# Mutating a nanobody against an exported protein from Burkholderiales

The target, an exported protein from Burkholderiales: MKKSTAALSIALVLSLPAYAANNIGQCVYPKTKVGSNGNLVFKHPIYVLDAPNATAPKRALTTFAAFTVKAEAPGGFVKLVTVPNYDLPNPDSVAGKVIGWAKLSDFDFQELRNCN

The starting binder, a nanobody (VHH) of 122 residues: QVQLVETGGGLVQPGGSLRLSCTASGYTFSYFSMNWVRQAPGKGLEWLSGIRGDGSKTYYVDSVKGRFTISRDNAKNTLYLQMNSLQPDDTAVYFCARNLPGLPFGNFLDYWGQGTQVTVSS

Predicted complex (target, then binder):
């Protein structure tokens, strides 16, 4: 009975805190509202950039879909990856594709158990 | 205003059938996947079935597969649930609900109807 197991177990648990300390792996959805015709609209234009800086080439996001955060960069940028889209005939056909960098502030975190 | 209204509930004997309807208004019905969800007395919400906005794909929880059929008529802005071989444990309030685009069925539902009561008993 003397294998001081409690001390070693606590150290391992404390050295790997929950992923809540960073956004990588989190599921995000564009900030939207219900428009005058009852359909979703973006709260404001959302851009996807080729690099994590404001001067990079960009394009407007047009898809109402969730994404996974793959990486973070200074300035509030996150790299977004597509997830299965259940509005499509084959949901998995669009998954796993990097679409570029976006401002995290343009997105809400989803409380979903997963993004797939 | 988004509005969903369920009808067609009632009292039915074990083994009987009912067809529920959900009339949608205030949005473009065909753009959204739709779901049926129920709540039995004293229990939590149970997702039952989902259908894609264009009607091309349907999904069911195992407990209703083969007995319940989800369908939609986009020209009439109406969602249906045909329920056959009803049993006493199918007694619940049945809700239709609109799916957040792109997400798995039943995972995030942004608008709900008021529900319709289905009672299966002798």
């Amino acid at each position: 009975m003397k294998k001081s197991t409690a001390a070693l177990s606590i150290a391992l648990v404390l050295s790997l805190p929950a992923y809540a300390a960073n956004n990588i792996g989190q599921c995000v959805y564009p900030k939207t509202k219900v428009g005058s015709n009852g359909n979703l609209v973006f709260k404001h234009p959302i851009y996807v950039l080729d690099a994590p800086n404001a001067t990079a080439p960009k394009r407007a996001l047009t898809t109402f879909a969730a994404f996974t955060v793959k990486a973070e960069a200074p300035g509030g940028f996150v790299k977004l990856v597509t997830v299965p889209n259940y509005d499509l005939p084959n949901p998995d056909s669009v998954a796993g594709k990097v679409i570029g960098w976006a401002k995290l502030s343009d997105f809400d975190f989803q409380e979903l158990r997963n993004c797939n | 205003q988004v509005q969903l209204v369920e009808t067609g509930g009632g009292l039915v004997q074990p083994g009987g059938s009912l067809r529920l309807s959900c009339t949608a208004s205030g949005y473009t019905f065909s753009y959204f996947s739709m779901n049926w969800v129920r709540q039995a007395p004293g229990k939590g919400l149970e997702w039952l079935s989902g259908i894609r906005g264009d009607g091309s794909k349907t999904y069911y929880v195992d407990s209703v597969k083969g007995r319940f059929t989800i369908s939609r008529d986009n020209a009439k802005n109406t969602l249906y649930l045909q329920m056959n071989s009803l049993q006493p444990d199918d007694t619940a309030v049945y809700f239709c609900a609109r799916n957040l685009p792109g997400l798995p069925f039943g995972n995030f539902l942004d608008y709900w109807g008021q529900g319709t009561q289905v009672t299966v008993s002798s």

The site on the target combined strand residues, including Tyr29, Val34, Gly38, Asn39 and Leu40, with loops at Phe64 to Ala66, at Pro84 to Pro89 and around Gln110. Of the nanobody's binding loops, CDR1 lay along target Gly38 to Leu40, CDR2 met target Asp87 to Pro89, and CDR3 bridged the strands and loops.

Every structure and effect described here came from computation, not experiment. Residues are numbered sequentially along each chain, not by an antibody scheme. Each variant was made by mutating the running best, the top-ranked binder at that point.

## Variant 1: p.Leu103Phe

Predicted binding after p.Leu103Phe was worse than that of the starting design. Leu103, in CDR3, had packed against target Tyr29, and no reliable pose emerged with phenylalanine. Both side chains are hydrophobic, so the difference may lie in shape: a rigid, flat ring cannot always stand in for a branched chain. Leucine stayed.

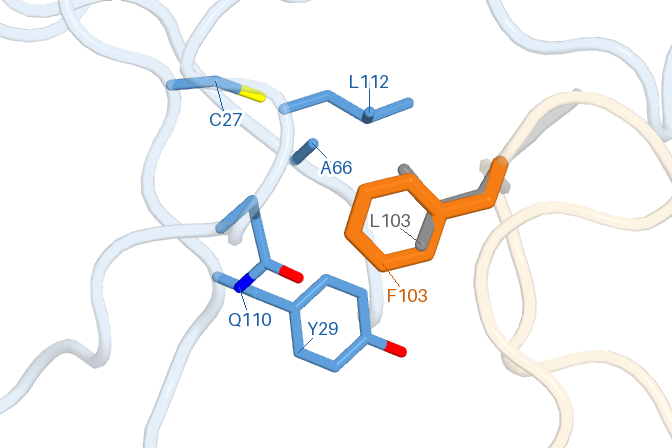
Binder mutation p.Leu103Phe, with the old side chain in gray, the new one in orange, and target residues including Tyr29, Ala66 and Gln110 in blue. Each close-up shows one of several predicted models, with close polar atoms joined by dashes; the text counts only contacts that most of the models share.

## Variant 2: p.Pro101Val

The CDR3 mutation p.Pro101Val was computed to be highly unfavorable for binding and was dropped. Pro101 had rested on target Leu40 and Phe64 while its backbone hydrogen-bonded to target Tyr29. The valine variant could not be placed with confidence. Proline's ring restricts the backbone, so it may have shaped the loop as well as covering a hydrophobic patch.

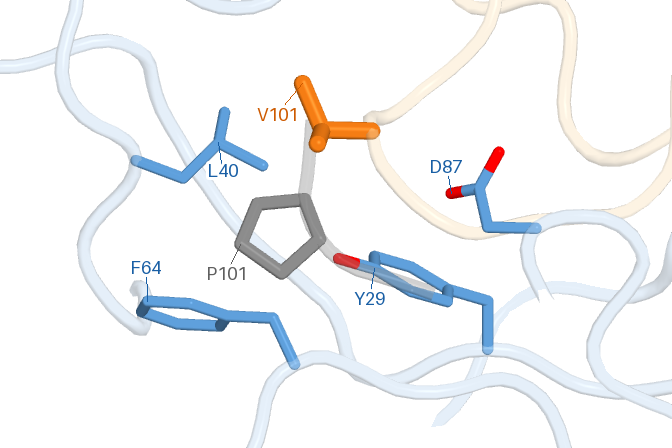
Binder mutation p.Pro101Val beside target Tyr29, Leu40, Phe64 and Asp87.

## Variant 3: p.Gly102Phe

Swapping in p.Gly102Phe was predicted to leave the nanobody a far weaker binder. In CDR3, the backbone of Gly102 had hydrogen-bonded to target Asp87 and to the backbone of target Tyr86. Such bonds need a close approach, which a bulky ring could obstruct, though there was no dependable pose to confirm this. Glycine remained in the running best.

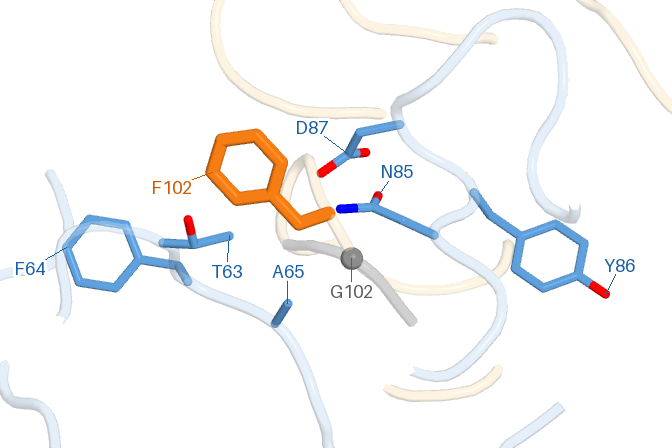
The p.Gly102Phe variant laid onto the earlier design's pose, near target Phe64, Ala65 and Asn85 to Asp87.

## Variant 4: p.Tyr27Leu/p.Pro104Leu

Introduced into the running best, p.Tyr27Leu/p.Pro104Leu produced a loss in modelled binding. Tyr27 in CDR1 had lain against target Gly38, and Pro104 in CDR3 against target Tyr86. Aromatic rings sit well on exposed glycines and against prolines, so either leucine could have spoiled a good match. The new pose was uncertain, and neither mutation was kept.

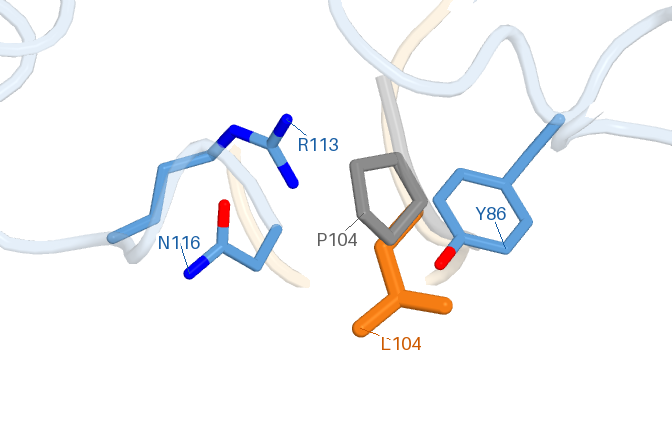
Binder mutation p.Pro104Leu with target Tyr86, Arg113 and Asn116.

## Variant 5: p.Phe32Tyr

By prediction, p.Phe32Tyr likely favored complex formation. Phe32, in CDR1, had packed against target Asn39 and Leu40. Tyrosine still leaned on the asparagine and now formed a hydrogen bond to the backbone of target Leu40.

The two side chains differ only by a hydroxyl, so the gain plausibly came from giving a backbone group on the target strand a polar partner while keeping the ring. This variant became the running best.

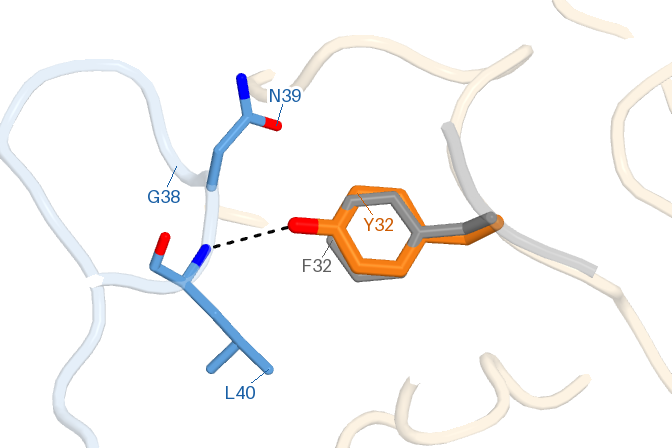
Binder mutation p.Phe32Tyr beside target Gly38, Asn39 and Leu40.

## Variant 6: p.Tyr27Leu/p.Arg52Phe

With p.Tyr27Leu/p.Arg52Phe, computed binding was far worse than that of the running best. Leu27 only grazed target Asn37 to Asn39, where tyrosine had packed against Gly38. In CDR2, Arg52 had contacted target Asp87 and Pro89, and phenylalanine spread across target Tyr86 to Pro89. Binder Tyr32 also gained a hydrogen bond to target Asn39.

The added contacts did not pay off. Removing a positive charge beside the target's acidic Asp87 may have been costly, but the two mutations were not separated here. Both were discarded.

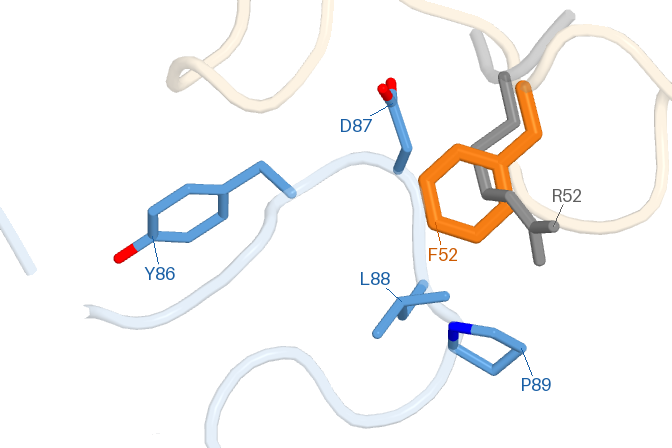
Binder mutation p.Arg52Phe against target Tyr86, Asp87, Leu88 and Pro89.

## Variant 7: p.Gly102Ala/p.Phe108Arg

The CDR3 pair p.Gly102Ala/p.Phe108Arg was predicted to be highly favorable for binding. Ala102 preserved glycine's backbone hydrogen bonds to target Tyr86 and Asp87 and added packing against target Ala65 and Asn85. In the running best, Phe108 had rested on target Gln110 and Leu112, whereas Arg108 merely brushed the glutamine.

A methyl group may have filled a small gap and steadied the loop, and arginine may suit a partly exposed position. Neither was tested alone, so the credit belongs to the pair. Both joined Tyr32 in the new running best.

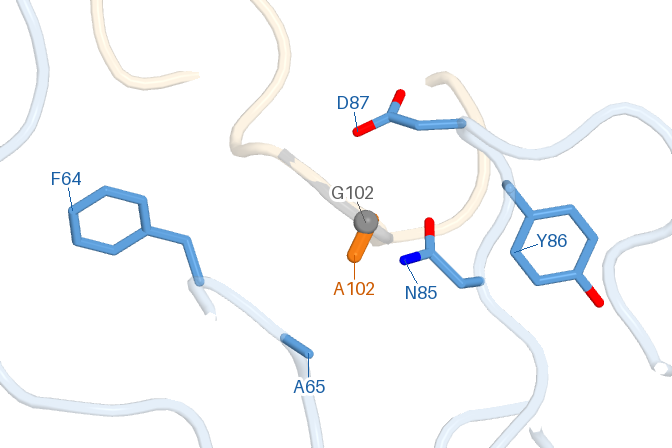
Binder mutation p.Gly102Ala among target Phe64, Ala65, Asn85, Tyr86 and Asp87.

## Variant 8: p.Pro101Gln/p.Ala102Phe

Swapping in p.Pro101Gln/p.Ala102Phe was expected to give a much weaker binder, and the pair was set aside. No trustworthy pose showed what became of Pro101's packing on target Leu40 and Phe64, or Ala102's bonds to target Tyr86 and Asp87. The result echoed variants 2 and 3, where losing the proline and adding the ring each hurt alone.

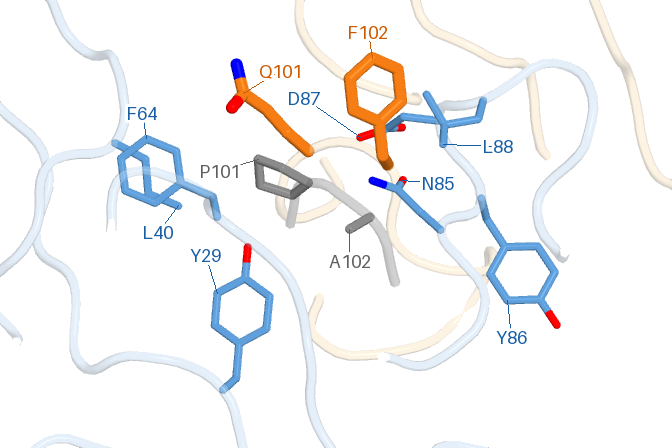
The p.Pro101Gln/p.Ala102Phe variant laid onto the earlier design's pose, with target Tyr29, Leu40, Phe64 and Asn85 to Leu88.

## Variant 9: p.Thr28Leu/p.Leu103Glu

Placed in the running best, p.Thr28Leu/p.Leu103Glu caused a large loss in predicted binding. Thr28 in CDR1 had hydrogen-bonded to target Asn39 through both backbone and side chain, and binder Leu103 had packed against target Tyr29. The variant had no convincing pose. Leucine lacks threonine's hydroxyl, and glutamate brings a charge to a hydrophobic contact, so either could be responsible. Neither was retained.

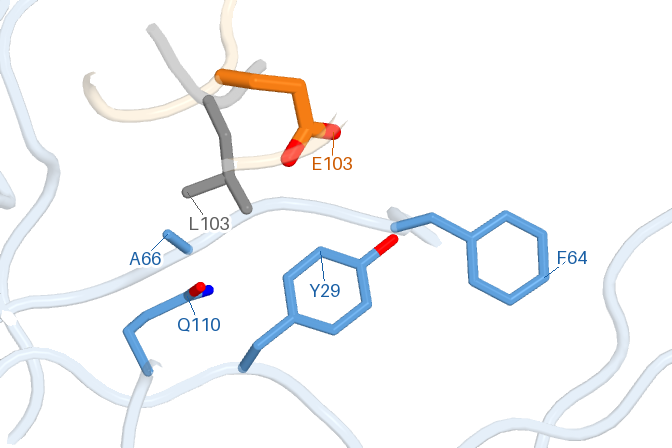
Binder mutation p.Leu103Glu with target Tyr29, Phe64, Ala66 and Gln110.

## Variant 10: p.Pro101Leu/p.Ala102Leu

As modelled, p.Pro101Leu/p.Ala102Leu likely disfavored complex formation by a wide margin, leaving the running best unchanged. Pro101 had fitted against target Leu40 and Phe64, and Ala102 against target Ala65 and Asn85, but the leucines could not be reliably positioned. Hydrophobicity alone seemed insufficient in this stretch of CDR3, where size and backbone shape probably mattered more.

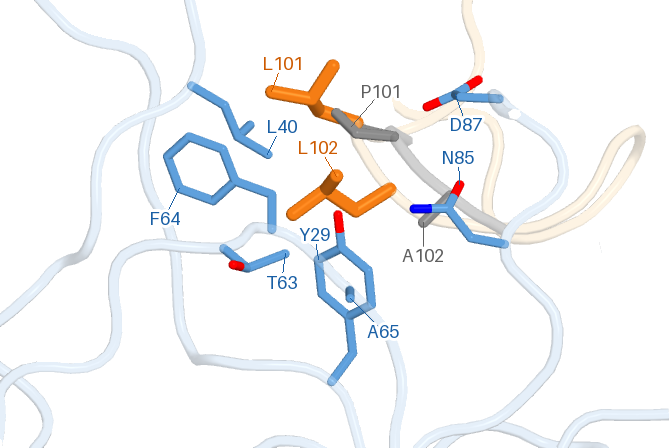
The p.Pro101Leu/p.Ala102Leu variant laid onto the earlier design's pose, near target Leu40, Phe64, Ala65 and Asn85.

## Variant 11: p.Leu103Phe/p.Arg108Met

Predicted binding after p.Leu103Phe/p.Arg108Met fell far below that of the running best. Phe103 kept leucine's contact with target Tyr29 and also reached target Ala65, Ala66 and Gln110. Met108 packed against target Tyr29, where arginine had only skimmed target Gln110, and binder Pro104 picked up target Asn114.

However, binder Ala102 lost its backbone hydrogen bond to target Tyr86. The extra packing may have levered CDR3 out of its close fit with that loop. The pair was rejected.

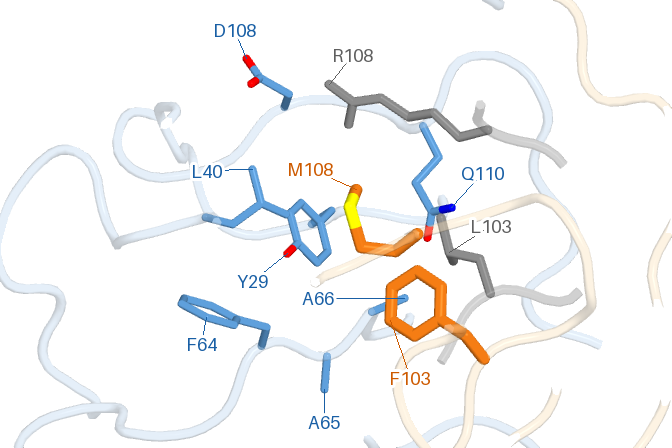
Binder mutations p.Leu103Phe/p.Arg108Met near target Tyr29, Ala65, Ala66 and Gln110.

## Variant 12: p.Ala102His/p.Tyr111Val

The combination p.Ala102His/p.Tyr111Val was computed to be strongly unfavorable and was not kept. His102 added packing and hydrogen bonds at target Ala66 and Pro84, but lacked alanine's backbone bond to target Tyr86. Binder Ser33 also lost its hydrogen bond to target Asp87. At the end of CDR3, Val111 scarcely reached target Val34, on which tyrosine had rested.

Fitting in the histidine may have disturbed the existing bonds, though the shorter side chain at binder position 111 could share the blame.

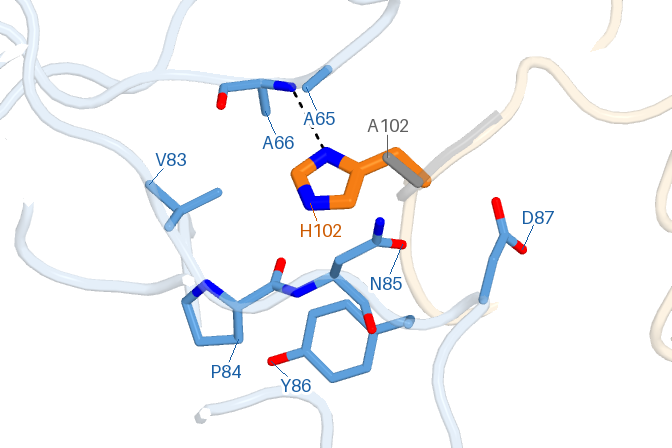
Binder mutation p.Ala102His among target Ala65, Ala66 and Val83 to Asp87.

## Variant 13: p.Gly26Ser/p.Phe105Gly

Swapping in p.Gly26Ser/p.Phe105Gly left a far weaker predicted binder, so the running best stood. Gly26 in CDR1 had made only glancing contact with target Asn37 and Gly38, as had Phe105 in CDR3 with target Tyr86, and the variant's pose was unresolved. The contacts do not explain this result. Removing one glycine and adding another might have altered the shapes the loops preferred.

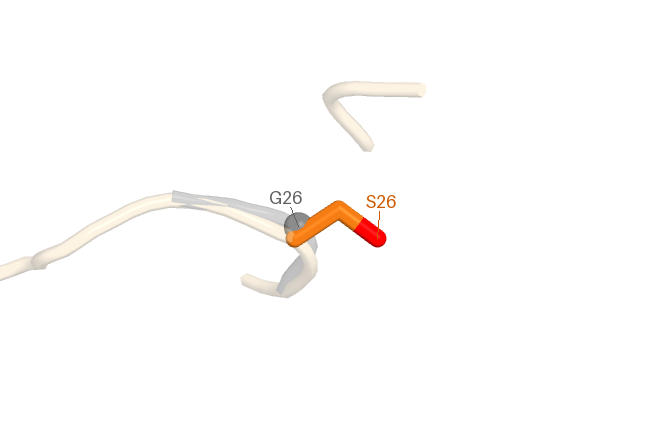
Binder mutation p.Gly26Ser, with the variant laid onto the earlier design's pose and no target residue close enough to draw.

## Variant 14: p.Leu103Phe

Introduced alone into the updated running best, p.Leu103Phe produced a large loss in computed binding. The ring kept leucine's contact with target Tyr29 and added target Gln110, but the pose shifted. Binder Ser33 lost its hydrogen bond to target Asp87, and binder Ala102 its packing against target Asn85.

Together with variants 1 and 11, this suggested that a ring here fits only at the expense of other contacts. Leucine was kept again.

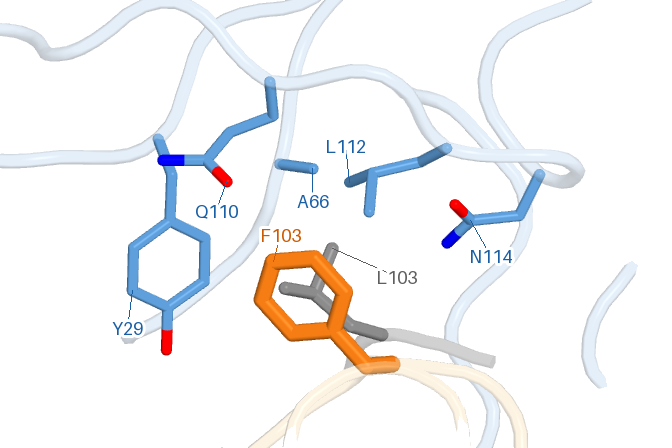
Binder mutation p.Leu103Phe with target Tyr29, Ala66, Gln110, Leu112 and Asn114.

## Variant 15: p.Arg98Ser/p.Pro101Tyr

According to the prediction, p.Arg98Ser/p.Pro101Tyr likely disfavored complex formation strongly. Arg98 in CDR3 had hydrogen-bonded to the backbone of target Gly38, a reach probably beyond serine. Tyrosine replaced the compact proline that had sat on target Leu40 and Phe64. No credible pose was obtained, and the effects could not be told apart. Neither mutation went forward.

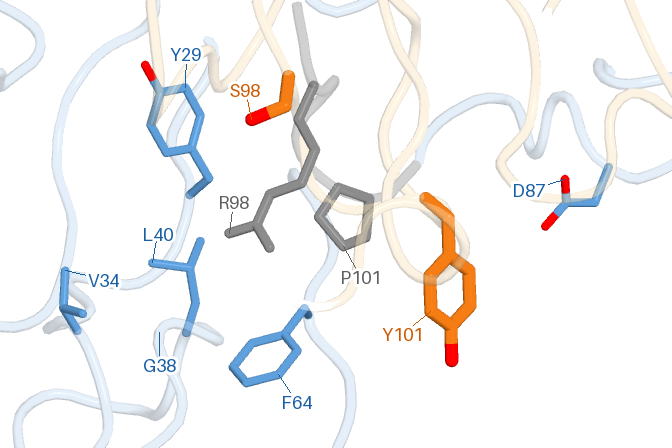
Binder mutations p.Arg98Ser/p.Pro101Tyr near target Tyr29, Gly38, Leu40 and Phe64.

## Variant 16: p.Ala102Phe/p.Arg108His

Modelled binding after p.Ala102Phe/p.Arg108His was much worse than that of the running best, which stayed in place. Ala102 had nestled against target Ala65 and Asn85, while Arg108 had hardly met target Gln110. The new contacts could not be assigned confidently. Crowding by phenylalanine would agree with variant 3, although the histidine may also have contributed.

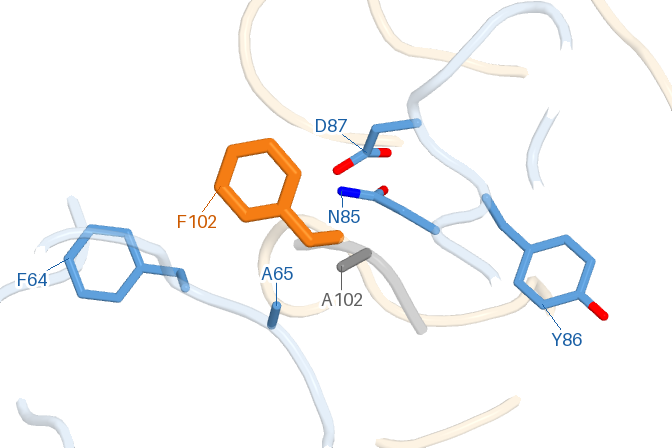
Binder mutation p.Ala102Phe, with the variant laid onto the earlier design's pose beside target Phe64, Ala65 and Asn85 to Asp87.

## Variant 17: p.Tyr27Leu

On its own, p.Tyr27Leu was predicted to be unfavorable for binding and was not adopted. Tyrosine's packing against target Gly38 gave way to faint contact with target Asn37 to Asn39, suggesting that a flat ring covers this surface better. The loss was smaller than in variant 6, hinting that p.Arg52Phe had carried its own cost, though the backgrounds differed.

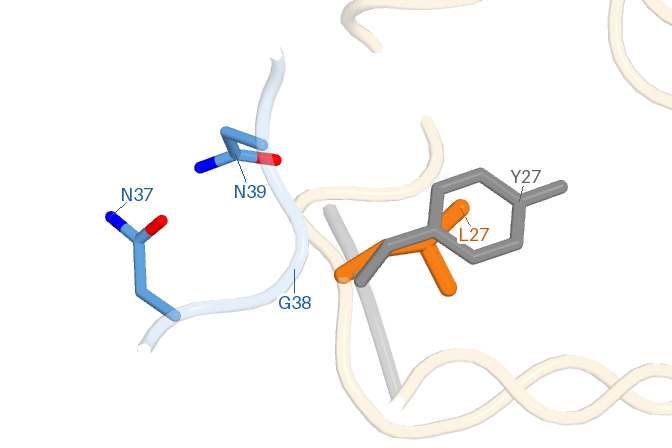
Binder mutation p.Tyr27Leu beside target Asn37, Gly38 and Asn39.

## The final design: p.Phe32Tyr/p.Gly102Ala/p.Phe108Arg

The overall best was variant 7, which carried these three mutations. Its predicted binding was far better than that of the start, and its interface was modelled with confidence.

Its sequence: QVQLVETGGGLVQPGGSLRLSCTASGYTFSYYSMNWVRQAPGKGLEWLSGIRGDGSKTYYVDSVKGRFTISRDNAKNTLYLQMNSLQPDDTAVYFCARNLPALPFGNRLDYWGQGTQVTVSS

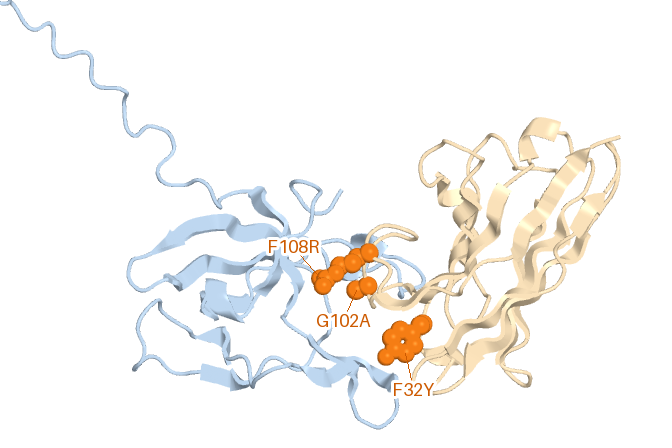
The whole final complex, with the target in pale blue, the binder in pale orange, and the side chains changed by p.Phe32Tyr/p.Gly102Ala/p.Phe108Arg as orange spheres.

## What this target wants from a binder

The predictions favored a compact, closely fitted CDR3. That meant proline at binder position 101 against target Leu40 and Phe64, and leucine at 103 against target Tyr29. Between them belonged a small residue whose backbone could bond to target Tyr86 and Asp87. Alanine did best there, in company with arginine at binder position 108.

Along the target strand, they favored binder tyrosines at 27, to cover target Gly38, and at 32, to bond to the backbone of target Leu40. The best design also kept hydrogen bonds from binder Thr28, Arg52 and Arg98 to target Asn39, Leu88 and Gly38, respectively, and packing from binder Pro104 and Tyr111 onto target Tyr86 and Val34. Those positions were only mutated in pairs, so their individual worth is less certain. Binder Val2, Ser33 and Leu100 made contacts but were never varied.

The predictions argued against replacing binder Pro101, adding bulk at 102, putting phenylalanine at 103 or leucine at 27. Extra packing repeatedly failed to compensate when hydrogen bonds to target Tyr86 or Asp87 were lost.